The starting design was a 77-residue minibinder whose two helices lay against bacterial ribosome-binding factor A. All structures and outcomes described here were computed, not measured.

Target sequence: MGGRLERLESLLTEEISQVLLRDLQDEHRGLATITGVKIARDLSHATVYVSILGDEAHRRHVIEALQRSAGYIKGLLSKRLHLKRIPRLQFVDDPSLRQADRISRLLKDG

Starting design: MSKERLERNLREKERWLESTRKKFEKLKAFYEWKKRRGTGRDREELEELERILRRFERFLRFLEQEIEILREMIREA

Co-folded model of the target and the binder:
Amino acid sequence: MGGRLERLESLLTEEISQVLLRDLQDEHRGLATITGVKIARDLSHATVYVSILGDEAHRRHVIEALQRSAGYIKGLLSKRLHLKRIPRLQFVDDPSLRQADRISRLLKDG
Amino acid sequence: MSKERLERNLREKERWLESTRKKFEKLKAFYEWKKRRGTGRDREELEELERILRRFERFLRFLEQEIEILREMIREA
Repeated sequence: MGGRLERLESLLTEEISQVLLRDLQDEHRGLATITGVKIARDLSHATVYVSILGDEAHRRHVIEALQRSAGYIKGLLSKRLHLKRIPRLQFVDDPSLRQADRISRLLKDG
Repeated sequence: MSKERLERNLREKERWLESTRKKFEKLKAFYEWKKRRGTGRDREELEELERILRRFERFLRFLEQEIEILREMIREA
């Protein structure tokens, strides 16, 4: 039943983006975009992937700020979705765009 | 949240979208050129380029959605 979990992952991705843009915009200066959610198979936590514009120090700062707000975000999601159980949120830096950009430069230069 | 802050955030995200879209279009053009020239020997490289293009497209979709949300917020403000 992987389809149900995937649907929940997509729903959380959309709802977390809404919460960050509408309710928490002041807490993370700079540009961050939610690019996916993966829920652990045991449902203990959900990993929230974030693409962040900026250097490594700035990206770390943004992730730390989001993580400090994780409980608050979980509470807002629980209310918006009428769900008793939202997995614990873990925010991580998503390097995929930066990696894709680097690889694309190597392929064109090589 | 103030309207000015929303407008600043929107401008920053629009700049990010524009710069990323330019990278995507250049890479797509390179991919199409390489695909037309290809003899099948470039299959692994073409597949890697396709994966890279999909990562750009996925990111652009998410960023575009956020930009539209910000525009709505500004209209409501």

On the binder's first helix, Trp16 packed against target Leu31, Ala32, Ile52 and Leu53, while Lys23 formed a salt bridge with target Asp101. The second helix ran from the target's C-terminal helix, across its strands, to the helix bearing Leu21 and Arg22.

The first trial changed Phe56 to Val and Glu66 to Val. Phe56 had packed on target Leu97 and Ala100; Glu66 had touched target Leu21 and hydrogen-bonded to Thr33 and the Ile34 backbone. With these mutations, predicted affinity fell sharply. The valines kept only Leu97 and Leu21, respectively, so lost bulk and lost hydrogen bonds may both have mattered.

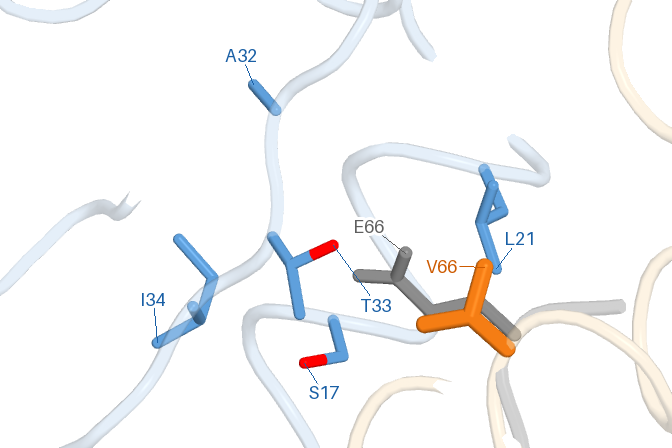
Glu66 to Val near target Leu21, Thr33 and Ile34, with the old side chain gray, the new one orange and target residues blue. Dashes in these pictures mark polar contacts in a single prediction; the text follows the consensus of the predictions, so the two can differ.

Trial 2 changed Arg58 to Asn and Phe59 to Val. Arg58 had hydrogen-bonded to the target's Thr35 backbone, and Phe59 had covered target Thr33, Ser51 and Leu97. Modelled binding showed a loss relative to the running best, still the starting design. Asn58 preserved the hydrogen bond, but Val59 reached only Leu97, making the missing ring the likelier cause.

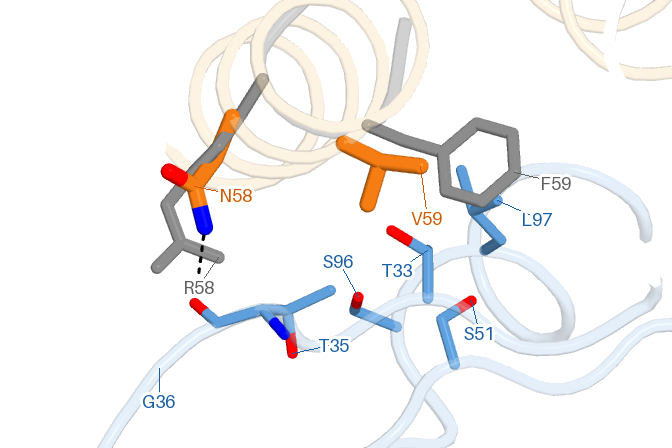
Arg58 to Asn and Phe59 to Val near target Thr33, Thr35, Ser51 and Leu97.

Trial 3 changed Phe56 to Leu, beside target Leu97 and Ala100, and Ile69 to Met, against target Gln18 and Leu21. The pair left the predicted hold looser. Met69 kept both partners, whereas Leu56 lost Leu97, suggesting that leucine could not span the patch as a ring did.

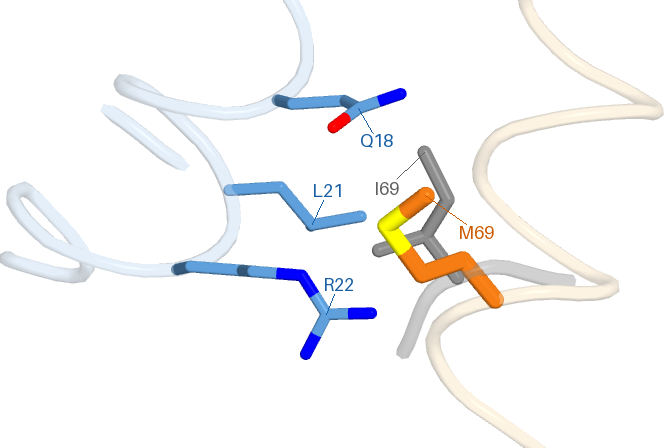
Ile69 to Met near target Gln18 and Leu21.

Trial 4 changed Arg5 to Gln and Glu48 to Met. Arg5 had formed a salt bridge with target Asp26, while Glu48 had grazed target Ile103. Predicted affinity held. Gln5 made no lasting contact and Met48 stayed marginal, so this peripheral salt bridge appeared dispensable.

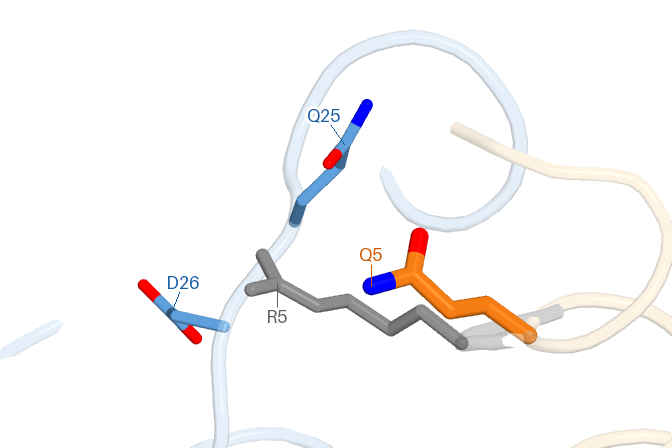
Arg5 to Gln near target Gln25 and Asp26.

Trial 5 changed Lys13 to Met and Arg58 to Leu, residues that had hydrogen-bonded to the target backbone at Ala32 and Thr35, respectively. The computed result was a large loss. Met13 only brushed target Gly30 and Ala32, and Leu58 had no stable partner. Nonpolar side chains cannot replace such bonds, which probably explained the drop.

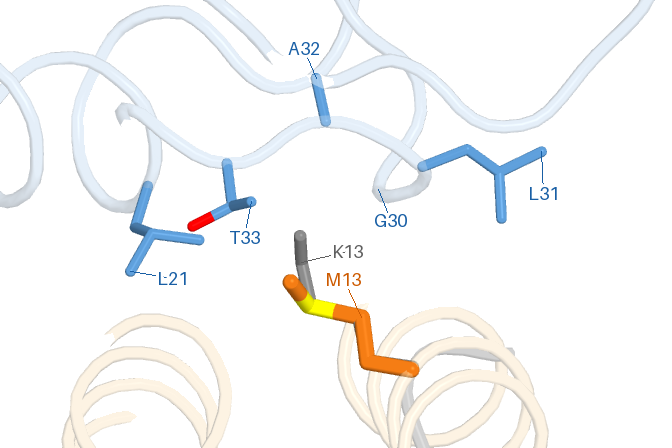
Lys13 to Met near target Gly30 and Ala32.

Trial 6 changed Phe30 to Leu, beside target Lys108, and Glu66 to Leu, at the hydrogen bonds to target Thr33 and Ile34. The predicted hold became far looser. The variant could not be placed reliably on the target, so its contacts offered no explanation, though leucine cannot hydrogen-bond as glutamate does.

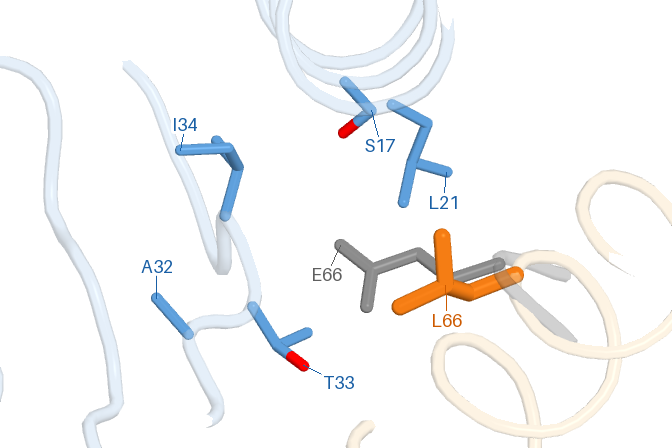
Glu66 to Leu, laid onto the earlier design's pose, near target Leu21, Thr33 and Ile34.

Trial 7 changed Leu6 to Phe and Phe62 to Arg. Leu6 had no regular partner, and Phe62 had rested on target Thr13 and Thr35. Predicted affinity rose, and this variant became the running best. Phe6 only grazed target Leu21 and Arg22. Arg62 retained the packing and added hydrogen bonds to target Ser17 and the Ile34 backbone, while binder Glu66 also bonded to Ser17. Arginine, with its long stem and polar tip, plausibly suited this polar surface better.

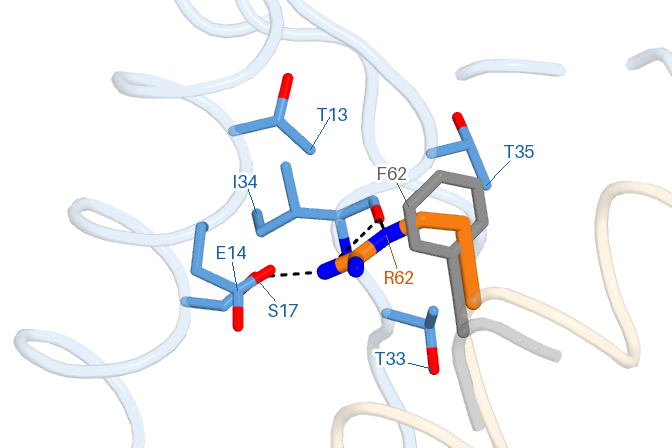
Phe62 to Arg near target Thr13, Ser17, Ile34 and Thr35.

Trial 8 changed Arg5 to Ile, beside target Asp26, and Glu76 to Tyr, at a salt bridge with target Arg22. Modelled binding was on par with the running best. Ile5 touched target Gln25 instead, and Tyr76 found no steady partner. Neither end of the binder seemed to need its charge.

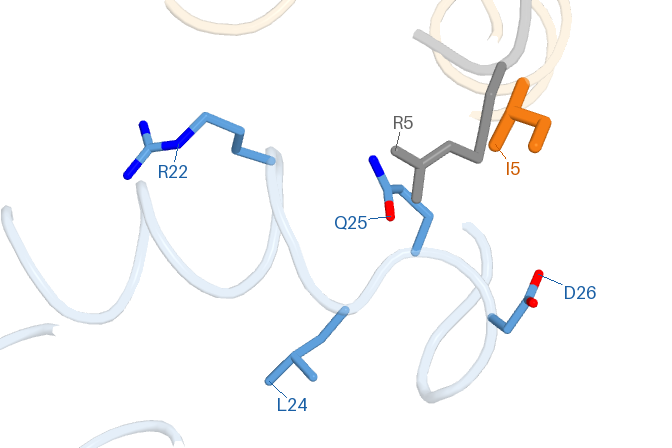
Arg5 to Ile near target Gln25 and Asp26.

Trial 9 changed Arg51 to His and Gln65 to Arg, where neither old residue had consistently touched the target. The predicted hold became tighter, and both mutations were carried forward. His51 stayed out of contact, but Arg65 and binder Arg62 both formed salt bridges with target Glu14. Complementing that acid may have helped, although neither mutation was tested alone.

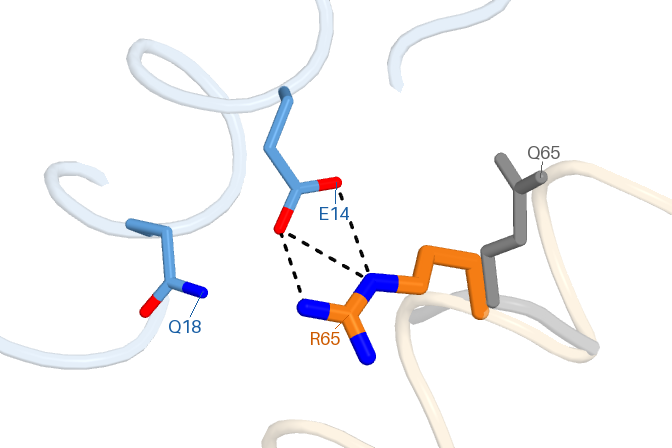
Gln65 to Arg near target Glu14 and Gln18.

Trial 10 changed Phe30 to Tyr, beside target Lys108, and Glu66 to Asp, within the hydrogen bonds to target Ser17, Thr33 and Ile34. Predicted affinity stayed level. Tyr30 skimmed target Leu107, and Asp66 kept the Thr33 bond and Leu21 packing. A shorter carboxylate apparently sufficed.

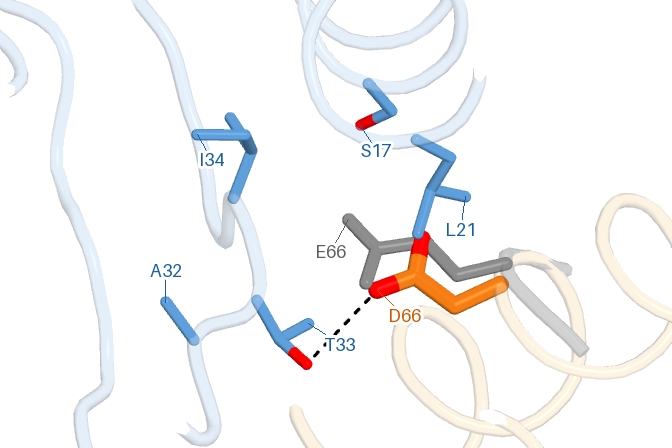
Glu66 to Asp near target Ser17, Leu21, Thr33 and Ile34.

Trial 11 changed Arg62 to Phe and Leu63 to Tyr. Arg62 had bonded to target Glu14, Ser17 and Ile34; Leu63 had grazed target Thr33. Computed binding suffered a large loss. Phe62 kept only the packing on target Thr13 and Thr35. Tyr63 pressed on target Thr33 and Leu53, while binder Lys13 and Trp16 lost their contacts with target Ala32. Crowding by tyrosine may have compounded the loss of arginine's bonds.

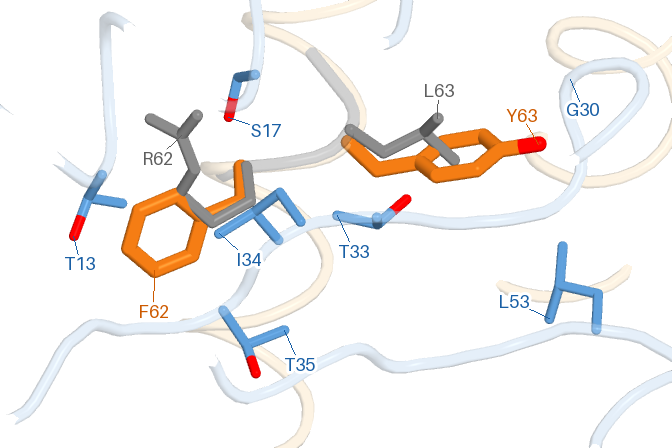
Arg62 to Phe and Leu63 to Tyr near target Ser17, Thr33, Thr35 and Leu53.

Trial 12 changed Arg5 to Lys, paired with target Asp26, and Phe56 to Tyr, on target Leu97, Ala100 and Asp101. The predicted hold remained as it was. Lys5 hardly reached Asp26, and Tyr56 still covered Leu97 and Ala100, consistent with either aromatic ring serving there.

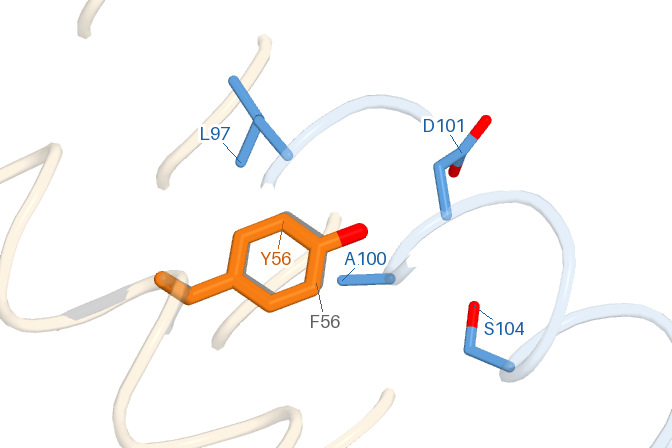
Phe56 to Tyr near target Leu97, Ala100 and Asp101.

Trial 13 changed Phe56 to Ile, on that same patch, and Glu66 to Leu, beside target Ser17, Leu21, Thr33 and Ile34. Predicted affinity fell. Ile56 retained Leu97 and Ala100, but Leu66 merely packed on Thr33. The missing hydrogen bonds were a likely cause, and losing the ring may have contributed.

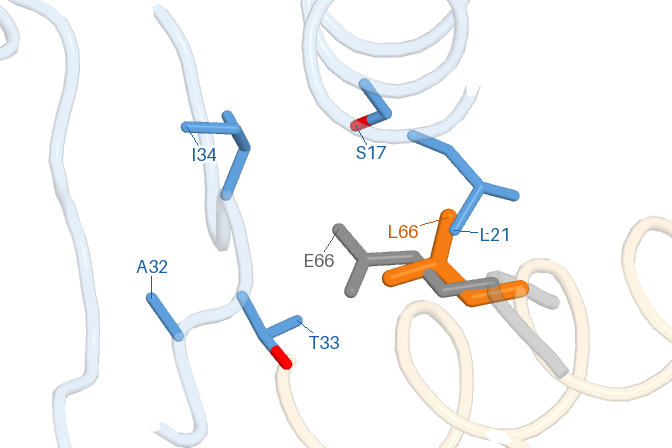
Glu66 to Leu near target Ser17, Leu21, Thr33 and Ile34.

Trial 14 changed Thr20 to Phe and Phe30 to Trp, which had touched target Leu97 and Lys108, respectively. The modelled result was parity with the running best. Phe20 added target Leu31 and Trp30 shifted to target Leu107, but binder Lys13 and Trp16 again lost target Ala32. The extra bulk seemed to trade some contacts for others.

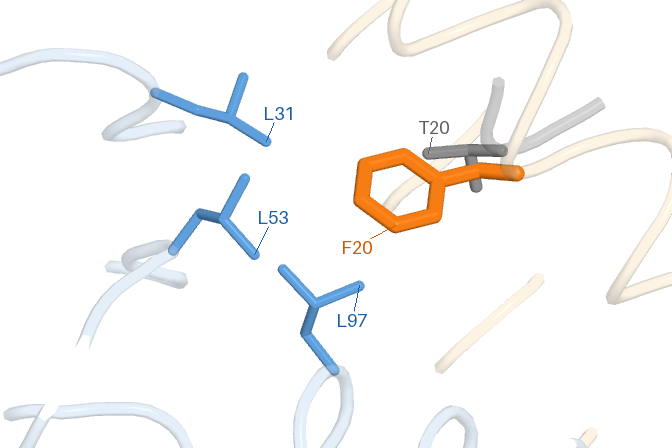
Thr20 to Phe near target Leu31, Leu53 and Leu97.

Trial 15 changed Phe6 to Asn, by now against target Gln25, and Arg65 to Asp, at the salt bridge with target Glu14. The predicted hold was essentially unchanged. Asn6 lost contact, and Asp65 put a like charge near Glu14. The contacts did not explain this tolerance, which cautioned against giving Phe6 or Arg65 much credit for the earlier gains.

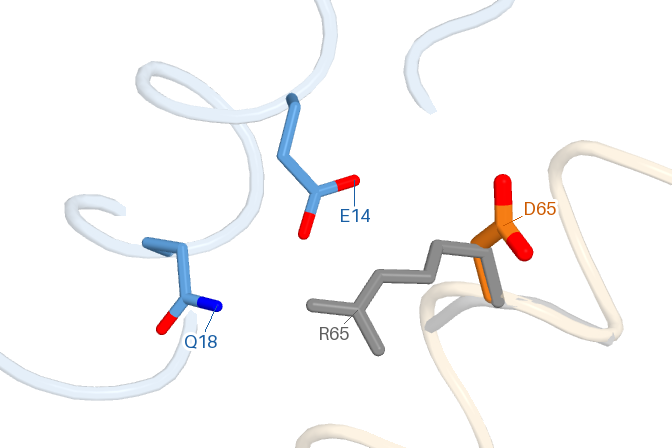
Arg65 to Asp near target Glu14 and Gln18.

Trial 16 changed Arg65 to Asn, beside target Glu14, and Glu66 to Arg, beside target Ser17, Thr33 and Ile34. Predicted affinity dropped steeply, and no trustworthy binding arrangement emerged. Since position 65 had tolerated aspartate, the larger, oppositely charged residue at 66 was the stronger suspect.

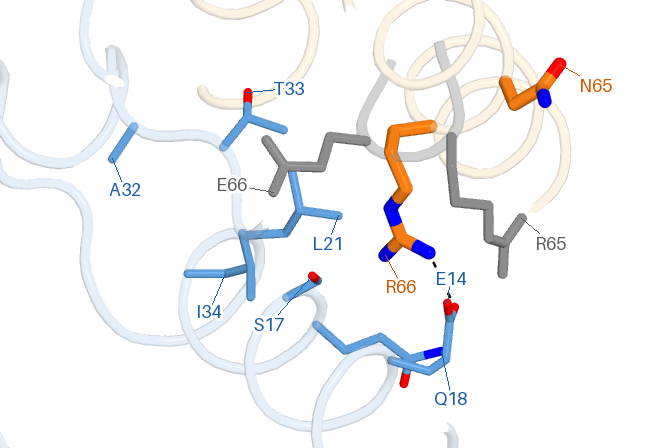
Arg65 to Asn and Glu66 to Arg near target Glu14, Ser17, Thr33 and Ile34.

Trial 17 changed Ile52 to Lys, on target Ala100 and Ile103, and Ile69 to Thr, on target Gln18 and Leu21. Computed binding showed a loss. Lys52 kept both partners, and Thr69 touched Leu21 and hydrogen-bonded to Gln18, but binder Glu66 lost target Ser17. Weaker nonpolar packing or that disturbance might have been responsible.

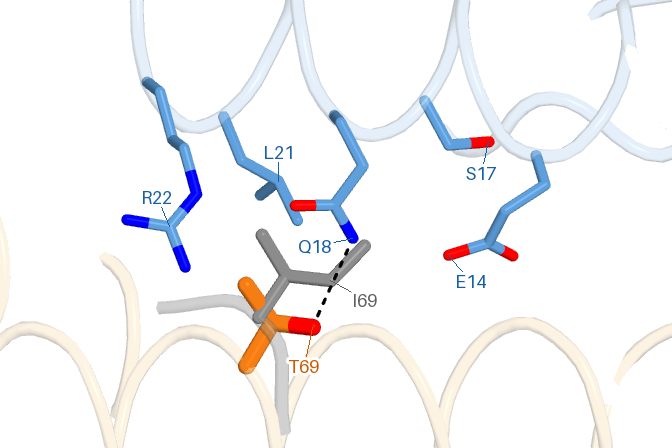
Ile69 to Thr near target Ser17, Gln18 and Leu21.

Trial 18 changed Phe59 to Val, over target Thr33, Ser51 and Leu97, and Glu66 to Phe, at the hydrogen bonds to target Ser17, Thr33 and Ile34. The predicted hold became much looser. Val59 touched only target Thr35 and Leu97. Phe66 packed on target Ser17, Leu20, Leu21 and Thr33, but that apparently could not offset losing both the carboxylate and the ring at 59.

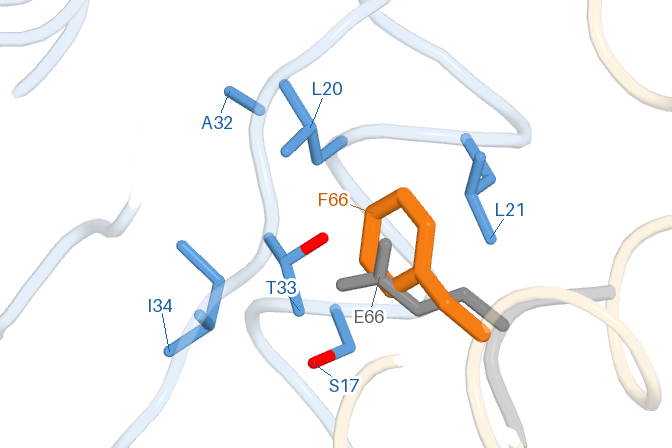
Glu66 to Phe near target Ser17, Leu20, Leu21 and Thr33.

Trial 19 changed Ile52 to Asp, on target Ala100 and Ile103, and Leu70 to Ile, on target Leu21. Predicted affinity held. Ile70 kept Leu21, while Asp52 retained only Ala100. Position 52 thus seemed not to require a nonpolar residue, pointing toward Thr69 in trial 17.

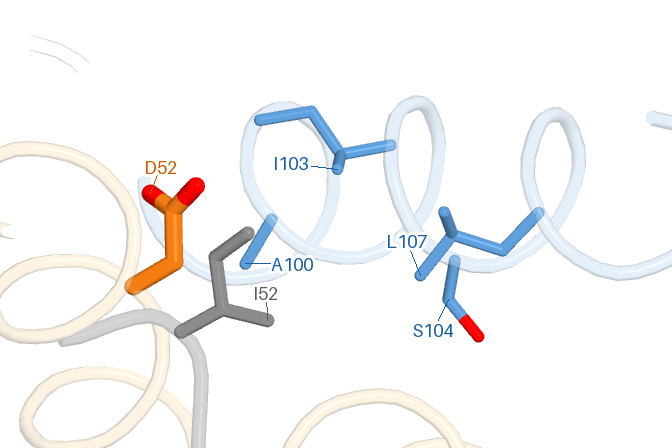
Ile52 to Asp near target Ala100 and Ile103.

The best design overall came from trial 9 and carried Leu6 to Phe, Arg51 to His, Phe62 to Arg and Gln65 to Arg. It had a confidently modelled interface and was predicted to bind better than the start.

Final design: MSKERFERNLREKERWLESTRKKFEKLKAFYEWKKRRGTGRDREELEELEHILRRFERFLRRLEREIEILREMIREA

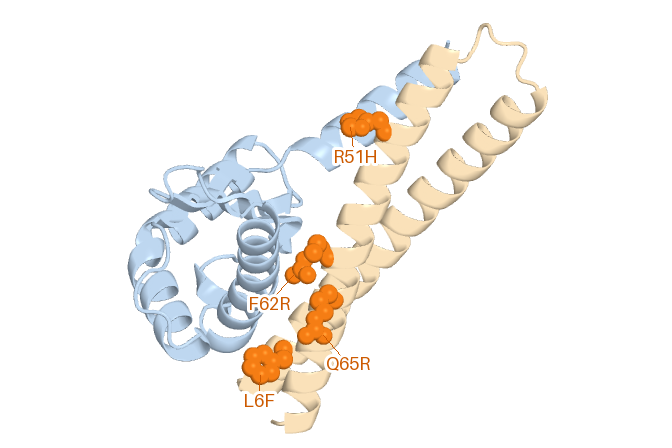
The final complex, with the target pale blue, the binder pale orange and side chains that differ from the start as orange spheres.

For this target, the predictions favored a polar center flanked by nonpolar packing, though paired mutations left individual contributions uncertain. Binder position 66 wanted a carboxylate, Glu or Asp, facing target Thr33, and position 62 favored Arg reaching target Glu14, Ser17 and Ile34. Around them, the predictions favored aromatic rings at binder 56 and 59 over target Leu97, Ile at 69 against target Leu21, and hydrogen-bond donors at 13 and 58 for the target backbone. Binder Trp16 packed broadly but was never varied, while positions 5, 6, 30, 52, 65 and 76 tolerated change. The things to avoid were nonpolar or positive residues at 66, smaller aliphatic replacements for the rings at 56 and 59, and giving up central hydrogen bonds for extra bulk.